# Designing a minibinder against Mini-ribonuclease 3

The target is Mini-ribonuclease 3 from Bacillota, an enzyme involved in the maturation of ribosomal RNA.

Target sequence, possibly a single domain of the protein: MENTSVHSLADEISPLTLAFVGDGVYDLLVREYLVRKANRSVGELNKIKVSLVNCKSQAEFAKVLMPTLTEKELAVYKRGRNAAPKCTPKNGSVADYHSATGLEALFGYLQINKDQSRINELFEIIIHTRFGE

Starting minibinder, 86 residues: SLSAAELEERASDMADDLLEAMRKAPSPRTRELSPRVIEAYFAISHEGATPENLRRLRDLAREVERAVADAEREARRRSGGSGSSQ

Predicted complex (target, then binder):
Amino acid sequence: MENTSVHSLADEISPLTLAFVGDGVYDLLVREYLVRKANRSVGELNKIKVSLVNCKSQAEFAKVLMPTLTEKELAVYKRGRNAAPKCTPKNGSVADYHSATGLEALFGYLQINKDQSRINELFEIIIHTRFGE
Amino acid sequence: SLSAAELEERASDMADDLLEAMRKAPSPRTRELSPRVIEAYFAISHEGATPENLRRLRDLAREVERAVADAEREARRRSGGSGSSQ
Repeated sequence: MENTSVHSLADEISPLTLAFVGDGVYDLLVREYLVRKANRSVGELNKIKVSLVNCKSQAEFAKVLMPTLTEKELAVYKRGRNAAPKCTPKNGSVADYHSATGLEALFGYLQINKDQSRINELFEIIIHTRFGE
Repeated sequence: SLSAAELEERASDMADDLLEAMRKAPSPRTRELSPRVIEAYFAISHEGATPENLRRLRDLAREVERAVADAEREARRRSGGSGSSQ
């Protein structure tokens, strides 16, 4: 993968595979943010992290991001949302699970394209929404 | 009748549809309405699908529908649908 102006690889990756990547990207962003923000026990860090990565929270963040998305980014989000299976993980609604999968697909898409600047912009909006910063 | 959880799911779906529609029909009015739709959804998500919260989202949906229709009409006018250029 040599050039971020060529979108063909990321466009050829299935939305669930993009979400697989994006799950890791988003989780790492949250973990690093929390550690840099305050010195807390690992147990407390895990508790706060779960509050940011659960499906309901991700669904809410997806709505906050939607007005700022490009046409391509919105299409990727919708592909992930629409590809999610109808079964849900234990403690979530179908709509929340689908929206969370769309958000993860978006982060995965940006990661495969190596667009760290855009990833950081979107993550800052999420953090501002959650913490008012 | 629908449960509280089912009402919250419907509200989530409605908010998605409204935000997407406004994004596709940009105007001063749709830019103003976007954060209000998000706030109305957050009220439902955090406080529950009360009659007041649901009414607020439904009233916003009507405002959005009018704003989107207006933006689309203006776009057609500019592409030559009316022929006016004043």

The site is largely helical. It mixes charged target residues, including K56, E60, K63, K78 and R81, with the nonpolar V64, M66, P67 and L74. The binder meets it with helices 1 and 2.

Every structure here, and every gain, loss or tie, is a computational estimate rather than a measurement. Each step makes substitutions in the incumbent, the best design so far, and is judged against it.

## Step 1: S12D and A15R

What happens when binder helix 1 receives S12D and A15R?

The pair is expected to reduce affinity sharply. In the starting design, S12 hydrogen-bonds to target K63 and A15 rests against that lysine. The variant cannot be placed reliably, so its contacts are unknown. Arginine may crowd and repel K63, but either substitution could be responsible.

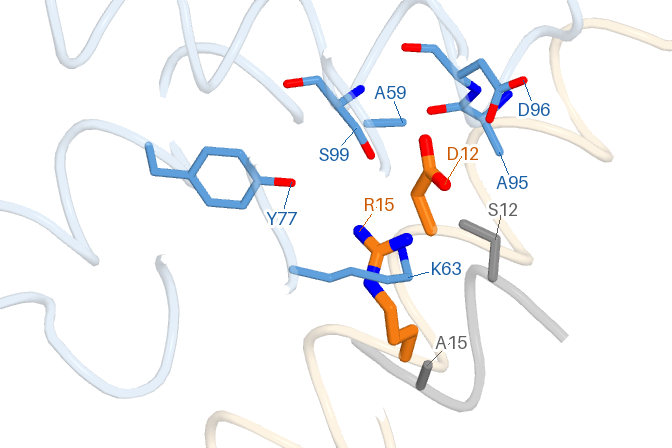
S12D and A15R near target K63 and D96, overlaid on the earlier pose, with old side chains gray, new ones orange and target residues blue. The close-ups each come from a single predicted structure, whose polar contacts are dashed; the text goes by what most predictions agree on, which may be fewer bonds.

## Step 2: D16G and L19Q

How does the binder fare with D16G and L19Q in helix 1?

A large drop in affinity is predicted, and no dependable pose emerges. Binder D16 forms salt bridges with target K63 and R81, while L19 lies against target K63 and M66. Glycine removes the charge and tends to destabilize helices, and glutamine makes a nonpolar contact polar. Both plausibly contribute.

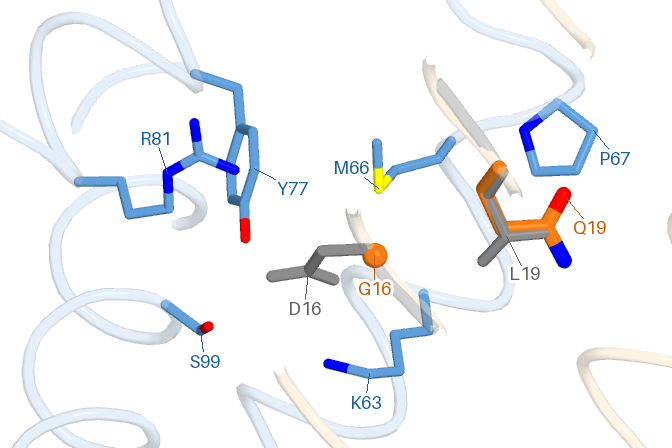
D16G and L19Q near target K63, M66 and R81, overlaid on the earlier pose.

## Step 3: Y41T, F42R and S45N

What follows from Y41T, F42R and S45N in helix 2?

Together they are expected to reduce affinity greatly. Binder T41 keeps the tyrosine's contact with target K63 but not with E60. R42 gains a salt bridge to target E60 while giving up the phenylalanine's packing on V64 and T129. N45 still hydrogen-bonds to E60 and adds a backbone-mediated bond with target K56. The new polar contacts apparently cannot repay the lost aromatic packing and the backbone bonds lost at binder E9 and S12.

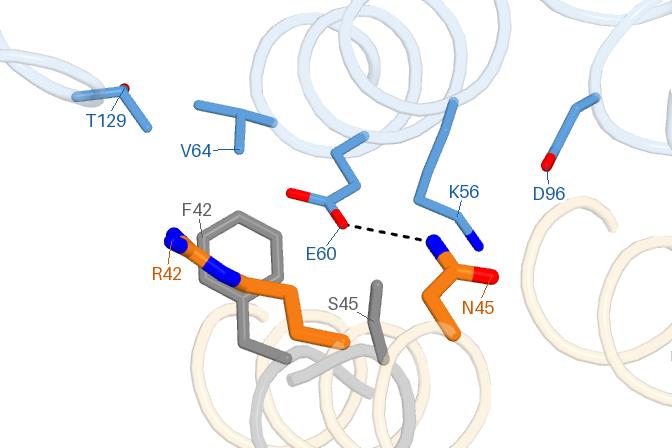
S45N and F42R beside target K56, E60, V64 and T129.

## Step 4: E8Y

What does E8Y, early in helix 1, do to the starting design?

Predicted affinity falls steeply. Binder E8 forms a salt bridge with target K56, which tyrosine cannot replace. That loss may matter in this design, although the variant's placement is too uncertain to show what the ring does.

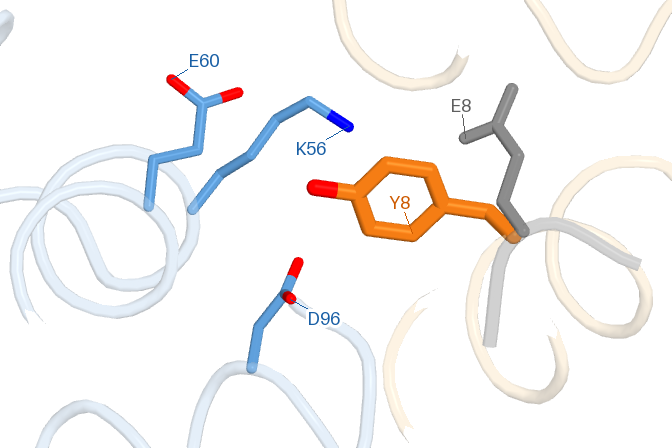
E8Y near target K56, E60 and D96, overlaid on the earlier pose.

## Step 5: A15T and Y41F

What is the effect of A15T in helix 1 with Y41F in helix 2?

This combination is expected to enhance affinity and becomes the incumbent. Binder T15 still touches target K63, and F41 keeps the tyrosine's contacts with target E60 and K63. Elsewhere, binder E20 gains packing on target L74 and H46 on target E60, while R23 stops packing on target T70. Binder K24 also leaves the like-charged target K78. A subtly better fit may explain the gain, but neither substitution can be credited alone.

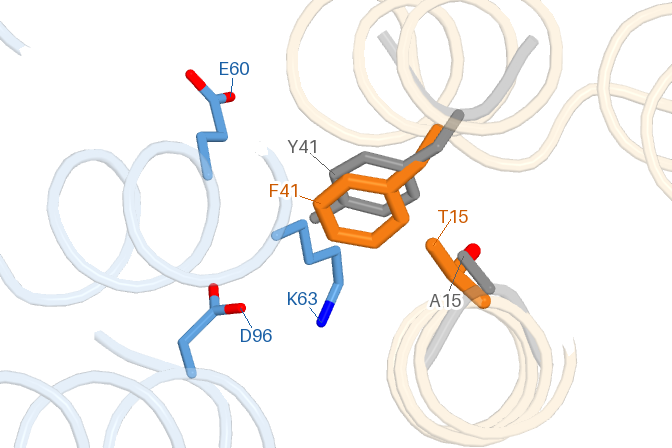
Y41F and A15T beside target E60 and K63.

## Step 6: S12K, T15N and S45K

How do S12K and T15N in helix 1, with S45K in helix 2, affect binding?

They are expected to reduce affinity severely, and the model finds no convincing pose. In the incumbent, S12 and T15 meet target K63, while S45 hydrogen-bonds with target K56 and E60. Long, positive side chains may fit poorly beside these target lysines, though T15N could also contribute.

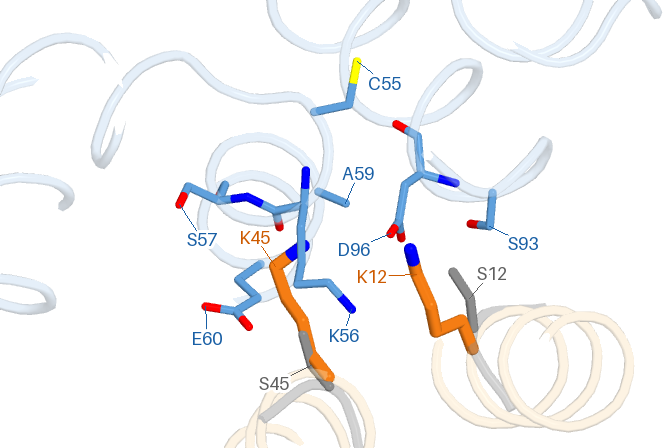
S45K and S12K near target K56, E60 and D96, overlaid on the earlier pose.

## Step 7: E20M and R23L

What comes of E20M and R23L in helix 1?

Modelled affinity is far lower, with no reliable placement. Binder E20 touches target L74 and pairs with K78. Binder R23 hydrogen-bonds to the target backbone at M66 and L69, lies against P67 and L74, and pairs with E71. The nonpolar replacements can supply none of those polar interactions, and their combined loss may be too much.

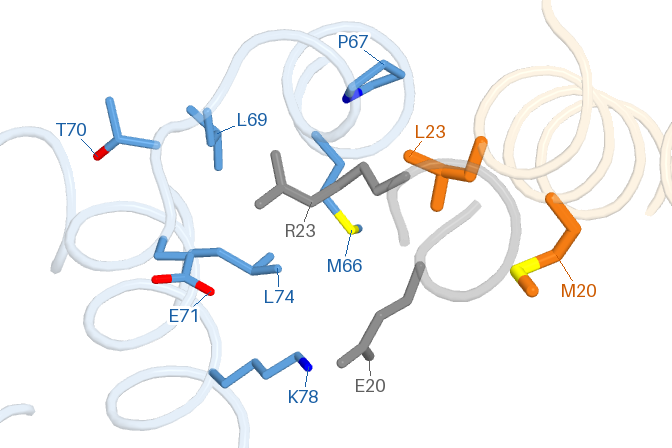
R23L and E20M beside target P67, E71, L74 and K78.

## Step 8: L19F and F41M

How does the design respond to L19F in helix 1 and F41M in helix 2?

A large reduction in affinity is expected, and the pose is unresolved. Binder L19 sits against target K63 and M66, and F41 against target E60 and K63. Both replacements remain hydrophobic, so shape is a likely issue: a bulkier ring at one position and a flexible chain at the other.

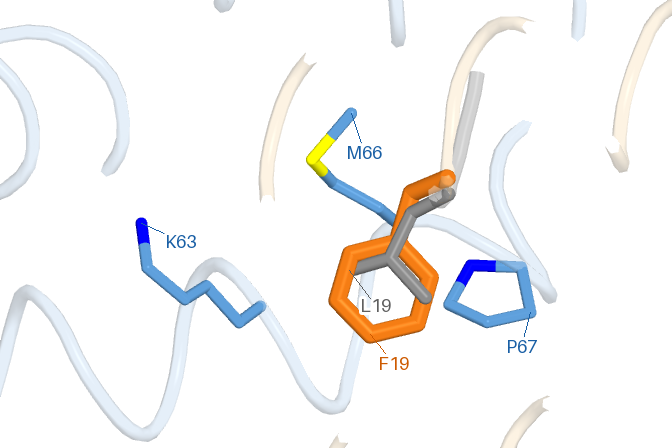
L19F near target K63, M66 and P67, overlaid on the earlier pose.

## Step 9: L19S

What does L19S in helix 1 do on its own?

It is expected to reduce affinity. Leucine packs against target K63 and M66, whereas serine only grazes M66. New contacts from binder I38 to target P67 and from S45 to target K56 do not make up the difference. The position seems to need a medium-sized nonpolar side chain, consistent with the variants carrying glutamine or phenylalanine.

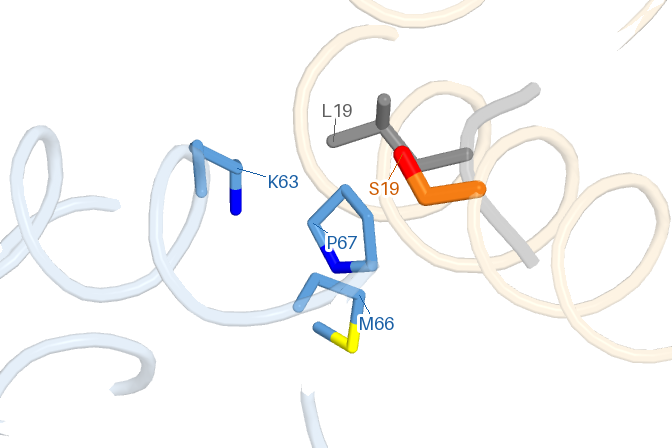
L19S beside target K63, M66 and P67.

## Step 10: F42H

What happens with F42H in helix 2?

The substitution is expected to reduce affinity substantially. Phenylalanine rests on target E60 and V64, and histidine exchanges that packing for a hydrogen bond to E60. Binder H46 also loses its packing on E60, though S45 gains a bond to target K56. As with arginine in step 3, a polar partner for E60 seems a poor trade for nonpolar surface here.

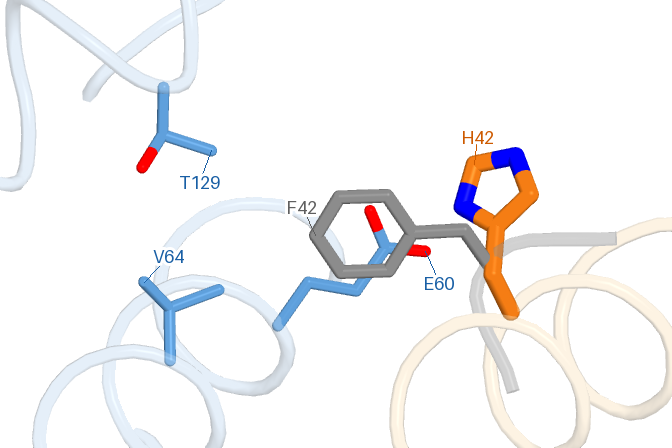
F42H beside target E60, V64 and T129.

## Step 11: R23F

How does R23F in helix 1 change the prediction?

Expected affinity drops sharply, and the binder has no trustworthy pose. Phenylalanine cannot reproduce the arginine's bonds to the target backbone or its salt bridge with E71. Its rigid ring may also fit badly beside target P67 and L74. This step cannot distinguish lost bonds from poor shape.

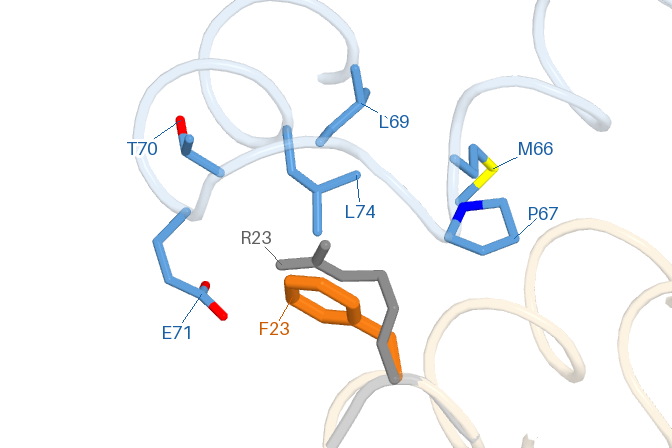
R23F near target P67, L69, E71 and L74, overlaid on the earlier pose.

## Step 12: E9Y, E20Y and H46K

What results from E9Y and E20Y in helix 1, with H46K in helix 2?

The trio is expected to reduce affinity by a wide margin. Binder Y9 extends packing from target A95 to V94. Y20 touches target L74 and K78 but cannot form the glutamate's salt bridge. K46 loses the histidine's hold on target E60, and binder R23 no longer pairs with target E71. The lost polar interactions probably outweigh the added packing.

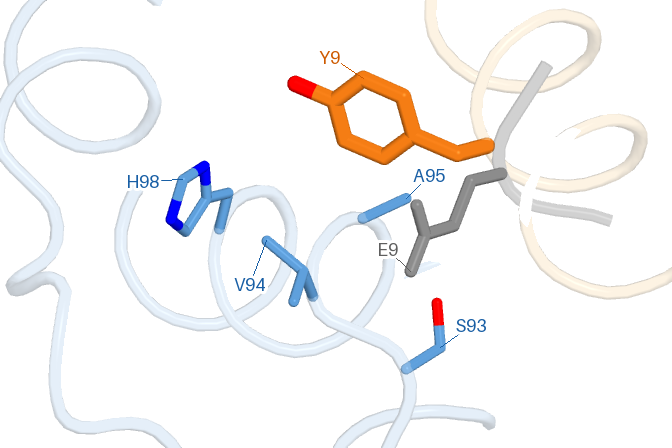
E9Y beside target S93, V94 and A95.

## Step 13: E20D, S34A and H46G

What do E20D in helix 1 and S34A and H46G in helix 2 do together?

Affinity is expected to stay about the same, so the incumbent remains. Binder D20 preserves both the packing on target L74 and the salt bridge with K78. A34 loses a faint touch on target P67, G46 loses contact with target E60, and binder D16 gains packing on target Y77. Compared with step 12, this suggests that the charge at position 20 matters more than the histidine at 46.

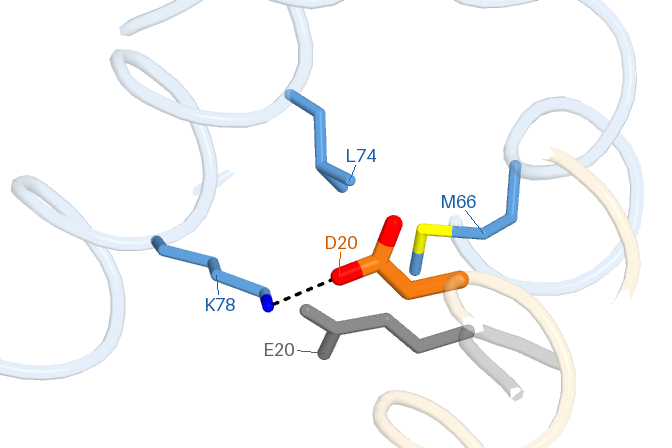
E20D beside target M66, L74 and K78.

## Step 14: S12D

What does S12D in helix 1 do by itself?

It is expected to reduce affinity heavily. Serine hydrogen-bonds to target K63, but the aspartate pairs with target K78 instead, and the binder shifts position. An attractive new salt bridge can evidently accompany a poorer overall arrangement. The small, neutral serine may help keep the helix in place.

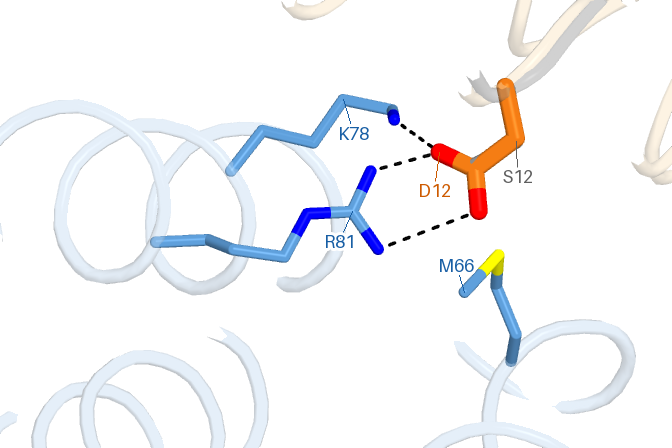
S12D near target M66, K78 and R81, with the old binder overlaid on the new pose.

## Step 15: I38L and S45E

How do I38L and S45E in helix 2 compare with the incumbent?

Together they are expected to reduce affinity. Binder L38 touches target K63 and V64, as isoleucine does. E45 keeps a backbone-mediated bond with target K56 and packs against it, but loses the serine's hydrogen bond to E60. It also puts negative charge near target E60 and D96. Repulsion is the likelier cause, although it is not isolated.

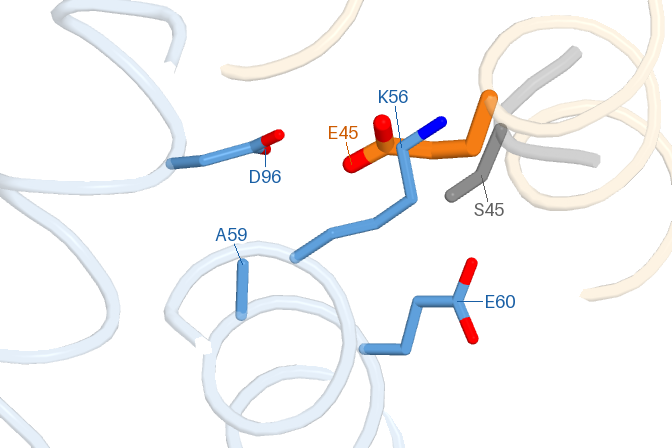
S45E beside target K56, E60 and D96.

## Step 16: E8Y

What does E8Y do in the design carrying T15 and F41?

Here it is expected to enhance affinity, and the variant becomes the incumbent. Binder E8 has no stable target contact in this background, whereas Y8 lies against target S93 and D96 and hydrogen-bonds to D96. Binder E9 gains hydrogen bonds to target S93 and the A95 backbone, although H46 loses packing on target E60. Unlike in step 4, there is no salt bridge to sacrifice, which may explain the reversal.

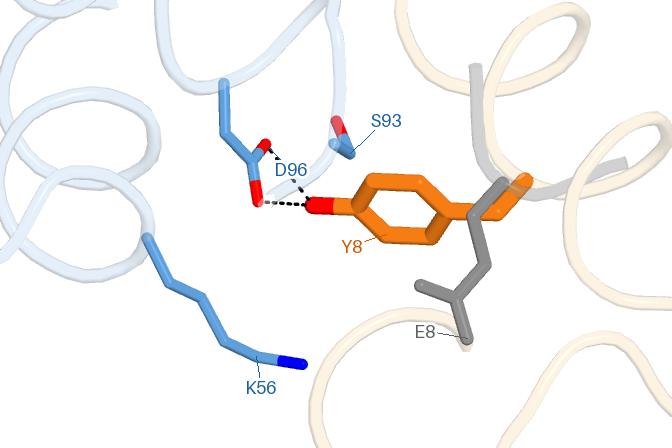
E8Y beside target K56, S93 and D96.

## Step 17: R23V, F42L and E65R

What is the effect of R23V in helix 1, F42L in helix 2 and E65R in helix 3?

The set is expected to enhance affinity and replaces the incumbent. Binder V23 keeps packing on target P67 and L74 but gives up the arginine's polar bonds and its contact with M66. L42 stays against target E60 while losing V64 and T129. Binder position 65 makes no lasting target contact before or after. Binder D16 gains packing on target R81, and S34 on target P67.

These contacts do not readily explain the gain, and no substitution is isolated. Compact valine may fit where leucine and phenylalanine do not, but the background has changed too.

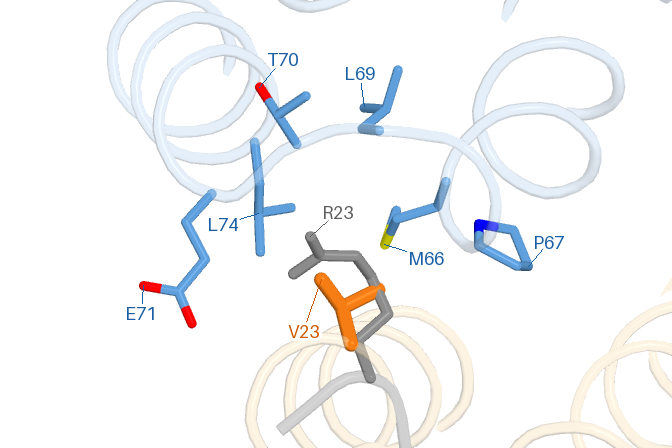
R23V beside target M66, P67, E71 and L74.

## The resulting design

The best design carries E8Y, A15T, R23V, Y41F, F42L and E65R. Its predicted affinity is far higher than that of the starting binder, and its interface is modelled with confidence.

Final sequence: SLSAAELYERASDMTDDLLEAMVKAPSPRTRELSPRVIEAFLAISHEGATPENLRRLRDLAREVRRAVADAEREARRRSGGSGSSQ

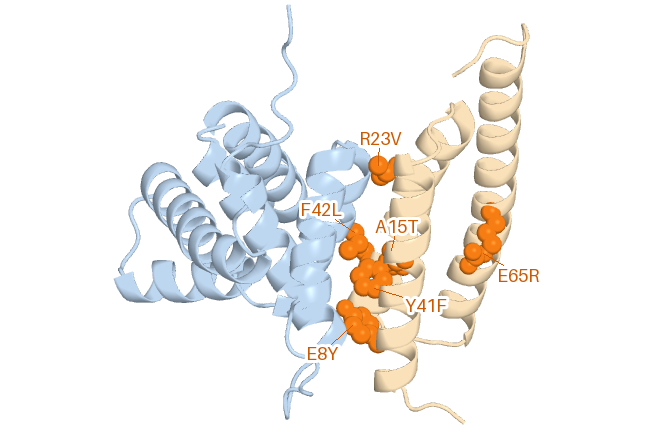
The final complex, with the target pale blue, the binder pale orange and side chains that differ from the start as orange spheres.

## What this target wants from a binder

The predictions favor a binder that surrounds target K63 with S12, T15, D16 and L19 from helix 1, and I38 and F41 from helix 2. Position 12 does best small and neutral, and position 19 with leucine's size and nonpolar character. Acidic residues at binder positions 16 and 20 complement target K63, K78 and R81, with either glutamate or aspartate apparently tolerated at 20.

Near target E60, the predictions favor a nonpolar residue at binder position 42 and a small hydrogen-bonding serine at 45, while H46 appears dispensable. Binder Y8 and E9 engage the target from S93 to D96, although the tyrosine helps only in the background containing T15 and F41. Position 23 accommodates arginine or, alongside the other final substitutions, valine.

The changes to avoid are charge at binder positions 12 or 45, polar side chains at 19 or 42, phenylalanine at 23, and probably removal of the acids at 16 and 20. Several of these preferences rest on combined substitutions, so each needs checking in the design that will carry it.